Engineer: The target is V-type ATP synthase subunit F from Eubacteriales: MRYKIAAMGRPDEVFPFLQIGIDTFAPEGGNALSRQVAGLVKEGYALFFVSQDCLAKNPALLSSYDHHPSVTIVPIPGLVSEQSLGLERIQSMVEKALGQNIL
The starting design is a 73-residue minibinder: SEEERREIVALLIVLYGLLEWLERASKNPRIRRIAYEVAEKTKRKIMELLGIESDEDADRLVDRALEEIRKSQ

Predicted starting complex, target first:
């Protein structure tokens, strides 16, 4: 059985998921987030990668699906903003580790 | 552009590290399987963008990059 996978967060948080073909969504604010997720479940989404910032603003979301038989929510840290690193710094660190010839 | 390619590769490497951690840390076998599948797709995209054909070379490259990122935190 195929699962539809969703990634939810700010554009910079979900951009890597988009690059590998995972559907991305901007989270709706407040109580609308839970309705947004429930709507996506009805559309066939079963796995949700959700930023930790988003979950902190709606903490009941994880517990609502904690024991759900077919829906799983996986928290992800913000890949850029949580580390206080700009994209240029991340790129520079990768180039340093790999040598300039590869990038 | 080349700048965009480098940014994408850097972000995919960080994503790969997250997925590898999730695969090893999760106690849910379904989540471990999904994390593995998504990590493999992520590695294939990194290899495509960098022109790397060897899985072993890609693994070494990604491991070195992730280690450097950890040192800067």
């Amino acid at each position: 059985m195929r699962y539809k996978i969703a990634a939810m967060g700010r554009p910079d948080e979900v951009f890597p998921f988009l690059q590998i073909g995972i559907d991305t969504f901007a989270p709706e604010g407040g109580n609308a987030l839970s309705r947004q997720v429930a709507g996506l479940v009805k559309e066939g989404y079963a796995l949700f990668f959700v930023s930790q910032d988003c979950l902190a603003k709606n903490p009941a979301l994880l517990s609502s699906y904690d024991h759900h038989p077919s829906v799983t929510i996986v928290p992800i840290p913000g890949l850029v903003s949580e580390q206080s690193l700009g994209l240029e710094r991340i790129q520079s660190m990768v180039e340093k580790a790999l040598g300039q010839n590869i990038l | 552009s080349e700048e965009e390619r480098r940014e994408i590769v850097a972000l995919l490497i960080v994503l790969y590290g997250l997925l590898e951690w999730l695969e090893r840390a999760s106690k849910n076998p379904r989540i471990r399987r999904i994390a593995y599948e998504v990590a493999e797709k992520t590695k294939r995209k990194i290899m495509e963008l960098l022109g790397i054909e060897s899985d072993e070379d890609a693994d070494r490259l990604v491991d070195r990059a992730l280690e450097e990122i950890r040192k800067s935190q």
Where do they meet?

Analyst: At a largely hydrophobic site. Binder helix 1 lies against target F15, P16, F17, P77 and L79. Helix 2 reaches the target's strands at L47 and T72, and helix 3 meets its M93, A97 and L98. All structures and interface outcomes here are computed predictions, not measurements.

Engineer: What does L18W do in binder helix 1?

Analyst: The modelled interface improves greatly, making this the baseline. Leucine touches only target P77, whereas tryptophan spans F49, V74, I76, P77 and L79. Its broad ring probably fills a hydrophobic hollow that leucine leaves partly empty.

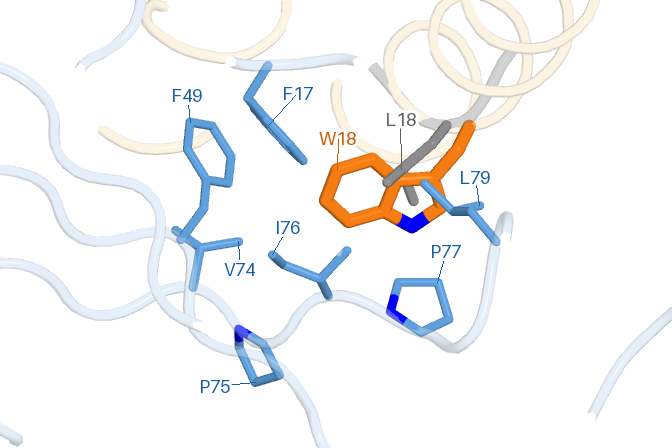
L18W, with the old side chain gray, the new one orange, and target residues including F49, V74 and P77 blue. Here and below, any dashes link polar atoms that lie close in one sampled model; the text counts only contacts that most of the models share.

Engineer: And R30K+I34V+V38L, along helix 2?

Analyst: It is superior by the score and carries forward. K30 keeps a hydrogen bond to target T72 and trades one with the P69 backbone for bonds to the A46 and S70 backbones. V34 adds target Y3, I5 and F49 to its L47 contact, while L38 adds target M1 and I20. The helix seems to fit more closely, though no single mutation can take the credit.

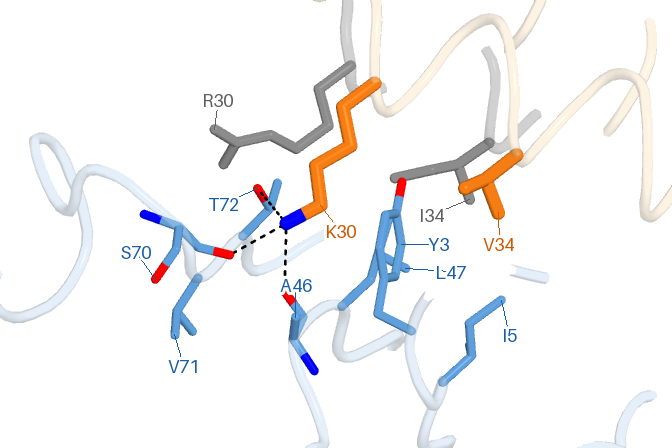
R30K and I34V beside target Y3, A46, L47, S70 and T72.

Engineer: What about L38Y?

Analyst: The modelled interaction gets much weaker, so leucine stays. Tyrosine keeps target I20 and I22 and reaches I5, but loses M1 and F49. Its rigid ring and polar hydroxyl may fit this greasy patch poorly.

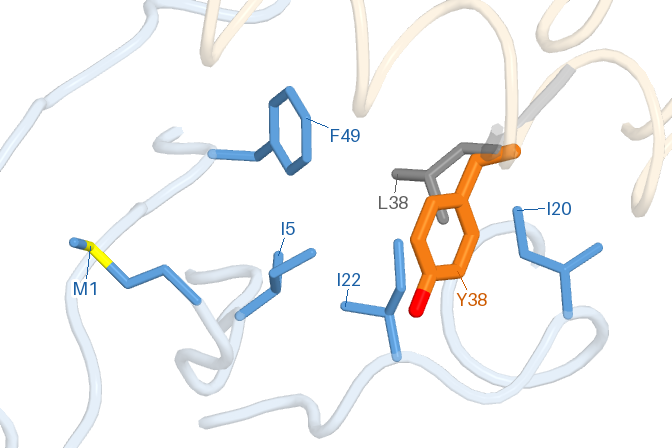
L38Y among target M1, I20, I22 and F49.

Engineer: How does E7D+V34L fare?

Analyst: It is far inferior by the score and is dropped. The shorter D7 still hydrogen-bonds to target Q91 but no longer rests against it. L34 loses target Y3 and F49, and binder K30 loses its bonds to the target backbone. The longer leucine may displace helix 2, although either mutation could be responsible.

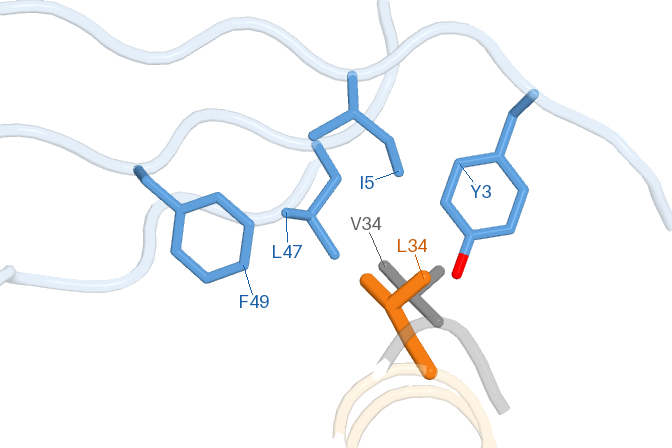
V34L with target Y3, I5, L47 and F49.

Engineer: What comes of I8T+R33E?

Analyst: The pair is predicted to be helpful and joins the baseline. In helix 1, T8 touches target F15 and Q19 just as isoleucine does. In helix 2, position 33 exchanges a hydrogen bond to target Y3 for a salt bridge with R2. Pairing opposite charges is a plausible explanation, but the mutations aren't separated.

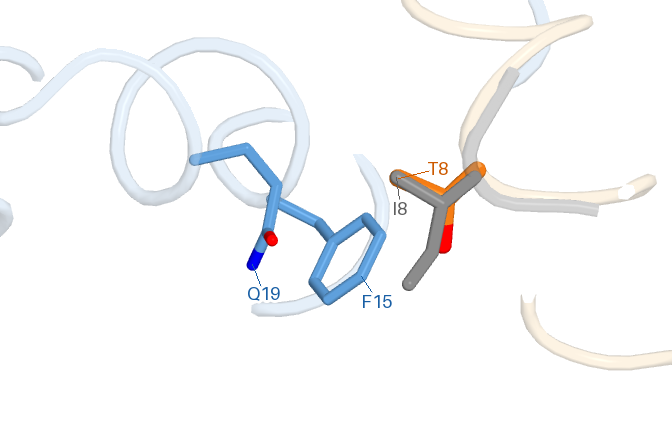
I8T next to target F15 and Q19.

Engineer: And L61K, in helix 3?

Analyst: It is about level by the score and isn't kept. Leucine has no consistent target partner in the baseline, and lysine only grazes target L98. Binder R6 loses its salt bridge to target E95 at no evident cost.

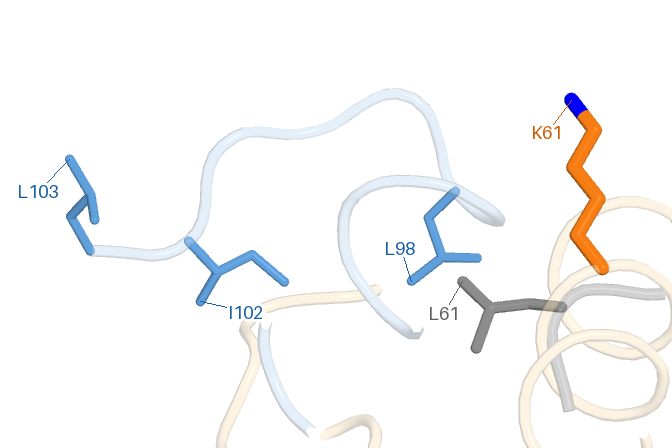
L61K near target L98, I102 and L103.

Engineer: What happens with E7Q+L38P+R64Q?

Analyst: The modelled interface deteriorates sharply, and the baseline stands. P38 loses target M1, I20 and I22, Q7 only brushes target L87 and Q91, and position 64 moves its hydrogen bond from target Q100 to the A97 backbone. Proline lacks the backbone NH that supports a helix, making it a suspect, though its effect isn't isolated.

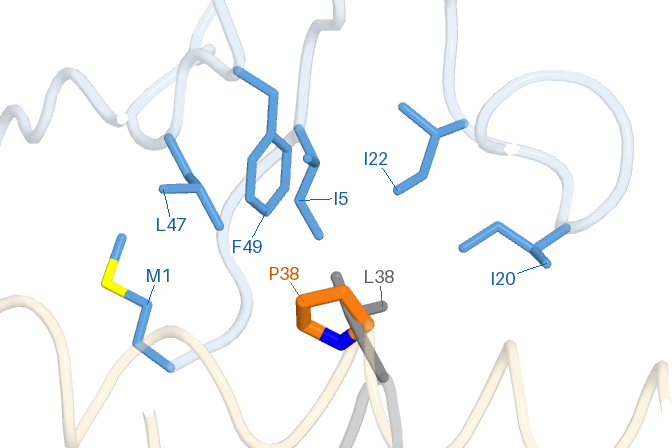
L38P facing target I5, I20, I22 and F49.

Engineer: How about K41R+K45R in helix 2?

Analyst: The modelled interaction is essentially unchanged, so both lysines remain. R41 turns a glancing contact with target I20 into closer packing and a hydrogen bond to its backbone. Position 45 stays at the fringe of target Q19 and I20.

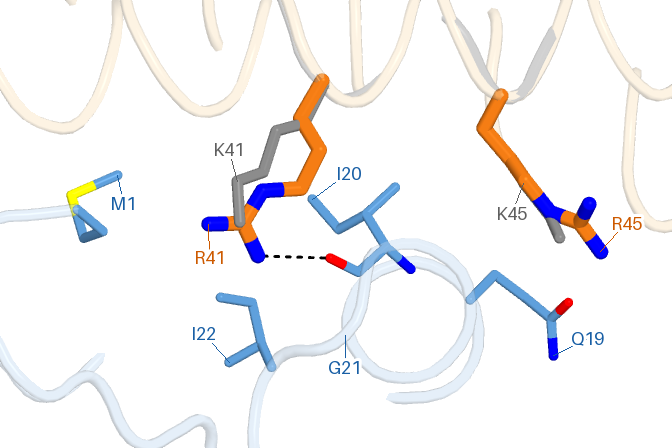
K41R and K45R alongside target Q19 and I20.

Engineer: And K41R alone?

Analyst: It is predicted to be neutral and is left out. The same bond to target I20 forms, while binder L38 loses target I5. An extra hydrogen bond need not help, perhaps because it replaces bonds to water.

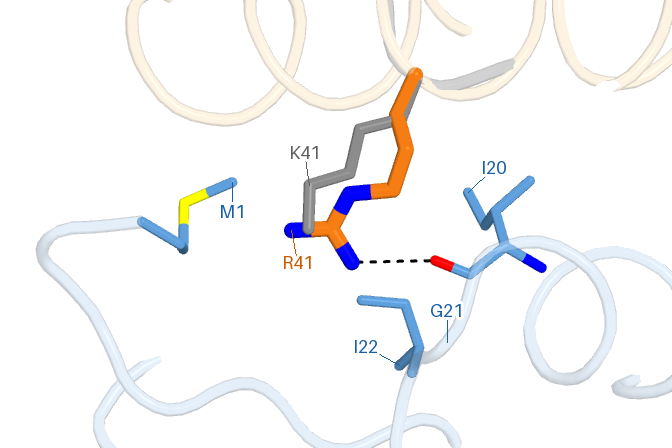
K41R beside target M1 and I20.

Engineer: What does L22W do in helix 1?

Analyst: It is predicted to be very harmful and is discarded. Leucine only skims target F49 and V74, while tryptophan presses against both and L47. However, binder W18 loses target I76, binder L11 loses target F15, and binder K30 loses its bond to target A46. The added bulk seems to unsettle existing contacts.

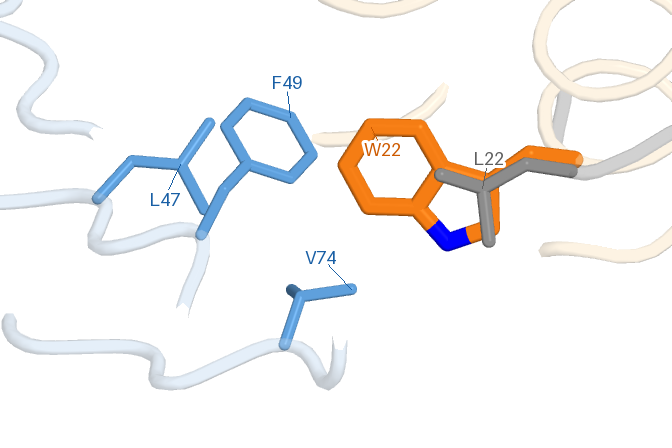
L22W against target L47, F49 and V74.

Engineer: Where does Y16K+L61K land?

Analyst: Roughly even by the score, so the baseline holds. Position 16 in helix 1 has no lasting target contact either way. K61 now lies against target L98 and I102, without a net benefit.

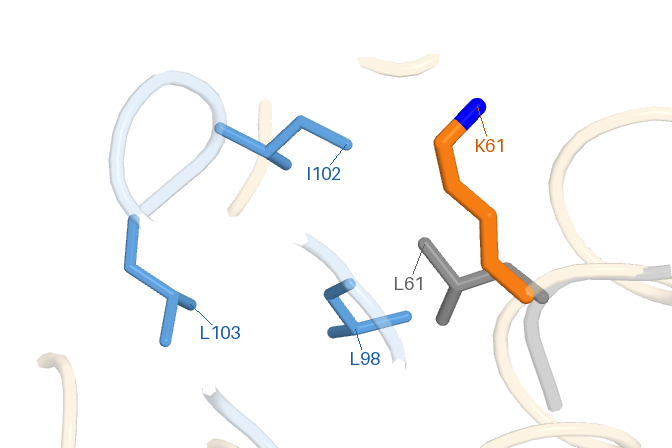
L61K from Y16K+L61K, with target L98 and I102.

Engineer: And L19F+W21D+L61K?

Analyst: The set is predicted to be harmless, but isn't adopted. None of the original residues steadily engages the target. F19 gains target F17, I20 and F49, K61 gains target L98 and I102, and D21 remains unengaged. The added contacts don't explain the flat result.

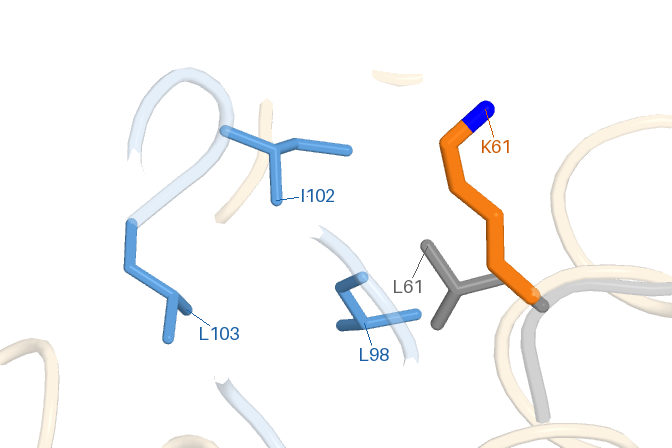
L61K from L19F+W21D+L61K, near target L98 and I102.

Engineer: What about E3Q, early in helix 1?

Analyst: The modelled interface is about as good as before, and E3 stays. Neither side chain holds a target contact, which probably explains why removing the charge matters little.

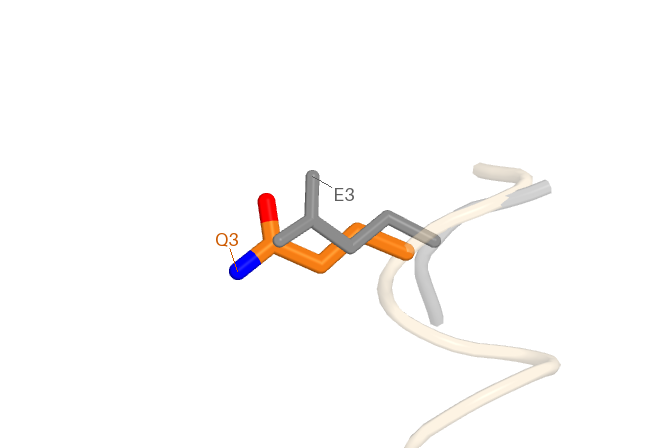
E3Q, with no target residue close enough to draw.

Engineer: How does E68M do in helix 3?

Analyst: It effectively ties by the score and isn't retained. Glutamate scarcely reaches target M93, while methionine rests on M93 and K96. This patch may be too peripheral to contribute much.

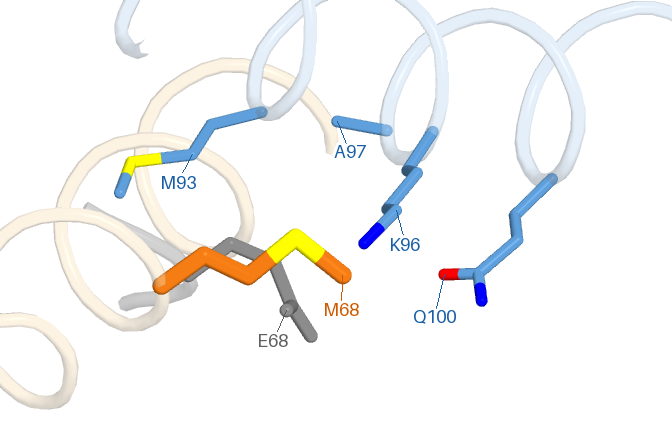
E68M beside target M93 and K96.

Engineer: And A35G, in helix 2?

Analyst: The modelled interaction holds steady, and alanine remains. Neither residue consistently touches the target, so the missing methyl group apparently costs the interface little.

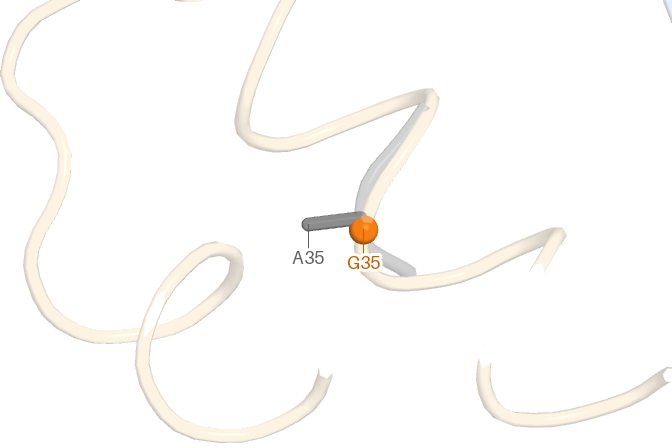
A35G, with no target residue within drawing distance.

Engineer: What follows from L12F+E33I?

Analyst: The modelled interaction becomes far weaker, so neither is kept. F12 adds target Q19 to its P16 contact, but I33 cannot form the salt bridge with target R2. The binder shifts, and its R6 loses target E95. Extra bulk at 12, lost charge at 33, or both could be the cause.

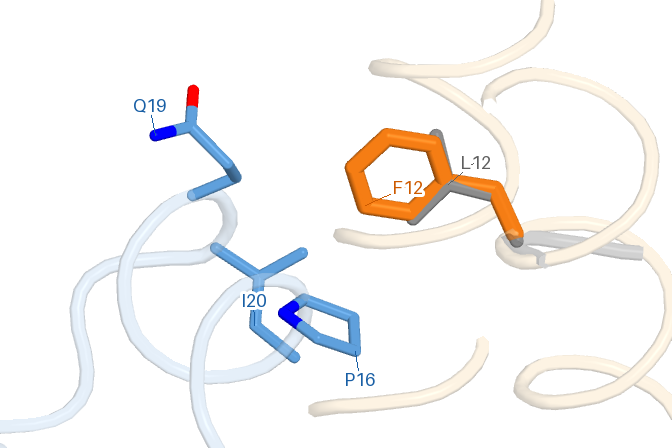
L12F near target P16, Q19 and I20, with the old binder laid onto the new pose.

Engineer: And E33L+T42R+R64F?

Analyst: By the score it is greatly inferior, and it is set aside. In the baseline, E33 pairs with target R2, T42 grazes target I20, and R64 hydrogen-bonds to target Q100. Leucine and phenylalanine side chains cannot make those polar links, but the variant can't be placed reliably, so its contacts are unknown.

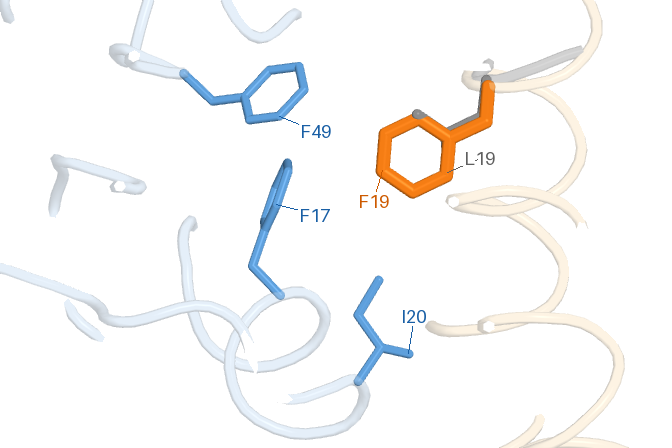
L19F beside target F17, I20 and F49.

Engineer: Between those last two variants comes L19F alone. How does it compare with the same baseline?

Analyst: It is about level by the score, so leucine stays. F19 gains target F17, I20 and F49, while binder V34 loses target I5 and F49, suggesting that packing is merely redistributed. E33L+T42R+R64F therefore also starts from a design with L19.

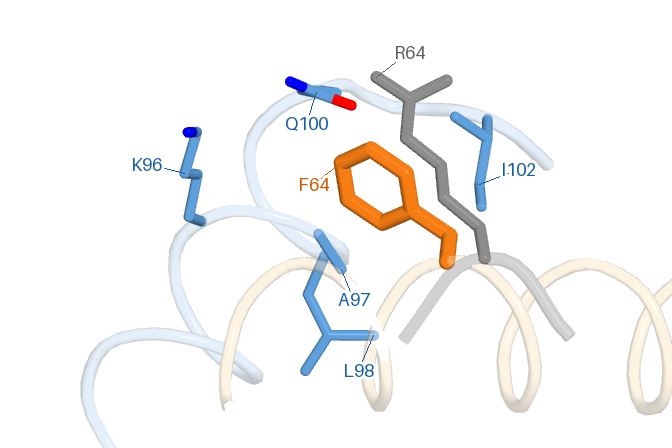
R64F near target A97, L98 and Q100, with the variant laid onto the earlier design's pose.

Engineer: Which design is best overall?

Analyst: The one carrying I8T+L18W+R30K+R33E+I34V+V38L, far superior to the start by the score and with a confidently predicted interface: SEEERRETVALLIVLYGWLEWLERASKNPKIREVAYELAEKTKRKIMELLGIESDEDADRLVDRALEEIRKSQ

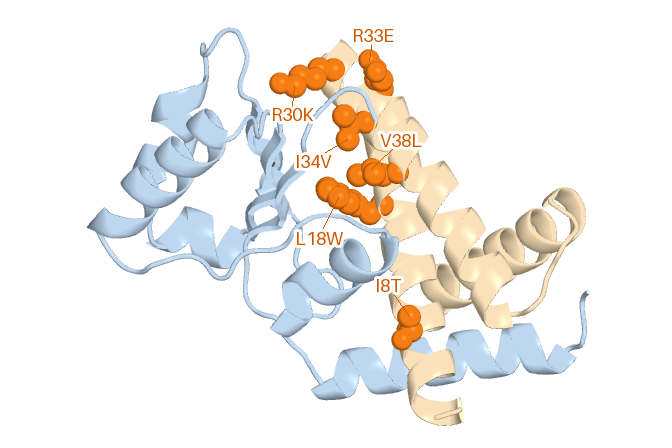
The final complex, with the target pale blue, the binder pale orange, and side chains that differ from the start as orange spheres.

Engineer: What does this target want from a binder?

Analyst: The predictions favor a large aromatic at binder position 18, covering the target's hydrophobic patch around F49, V74 and P77. That is the only gain isolated to one mutation. In combination, they favor lysine at 30 for hydrogen bonds to the target backbone, glutamate at 33 opposite target R2, compact valine at 34 and leucine at 38.

They disfavor tryptophan at 22 and tyrosine at 38, along with combinations that put proline at 38, leucine at 34 or a hydrophobic residue at 33. Extra contacts from positions 19, 41, 61 and 68 bring no clear predicted gain.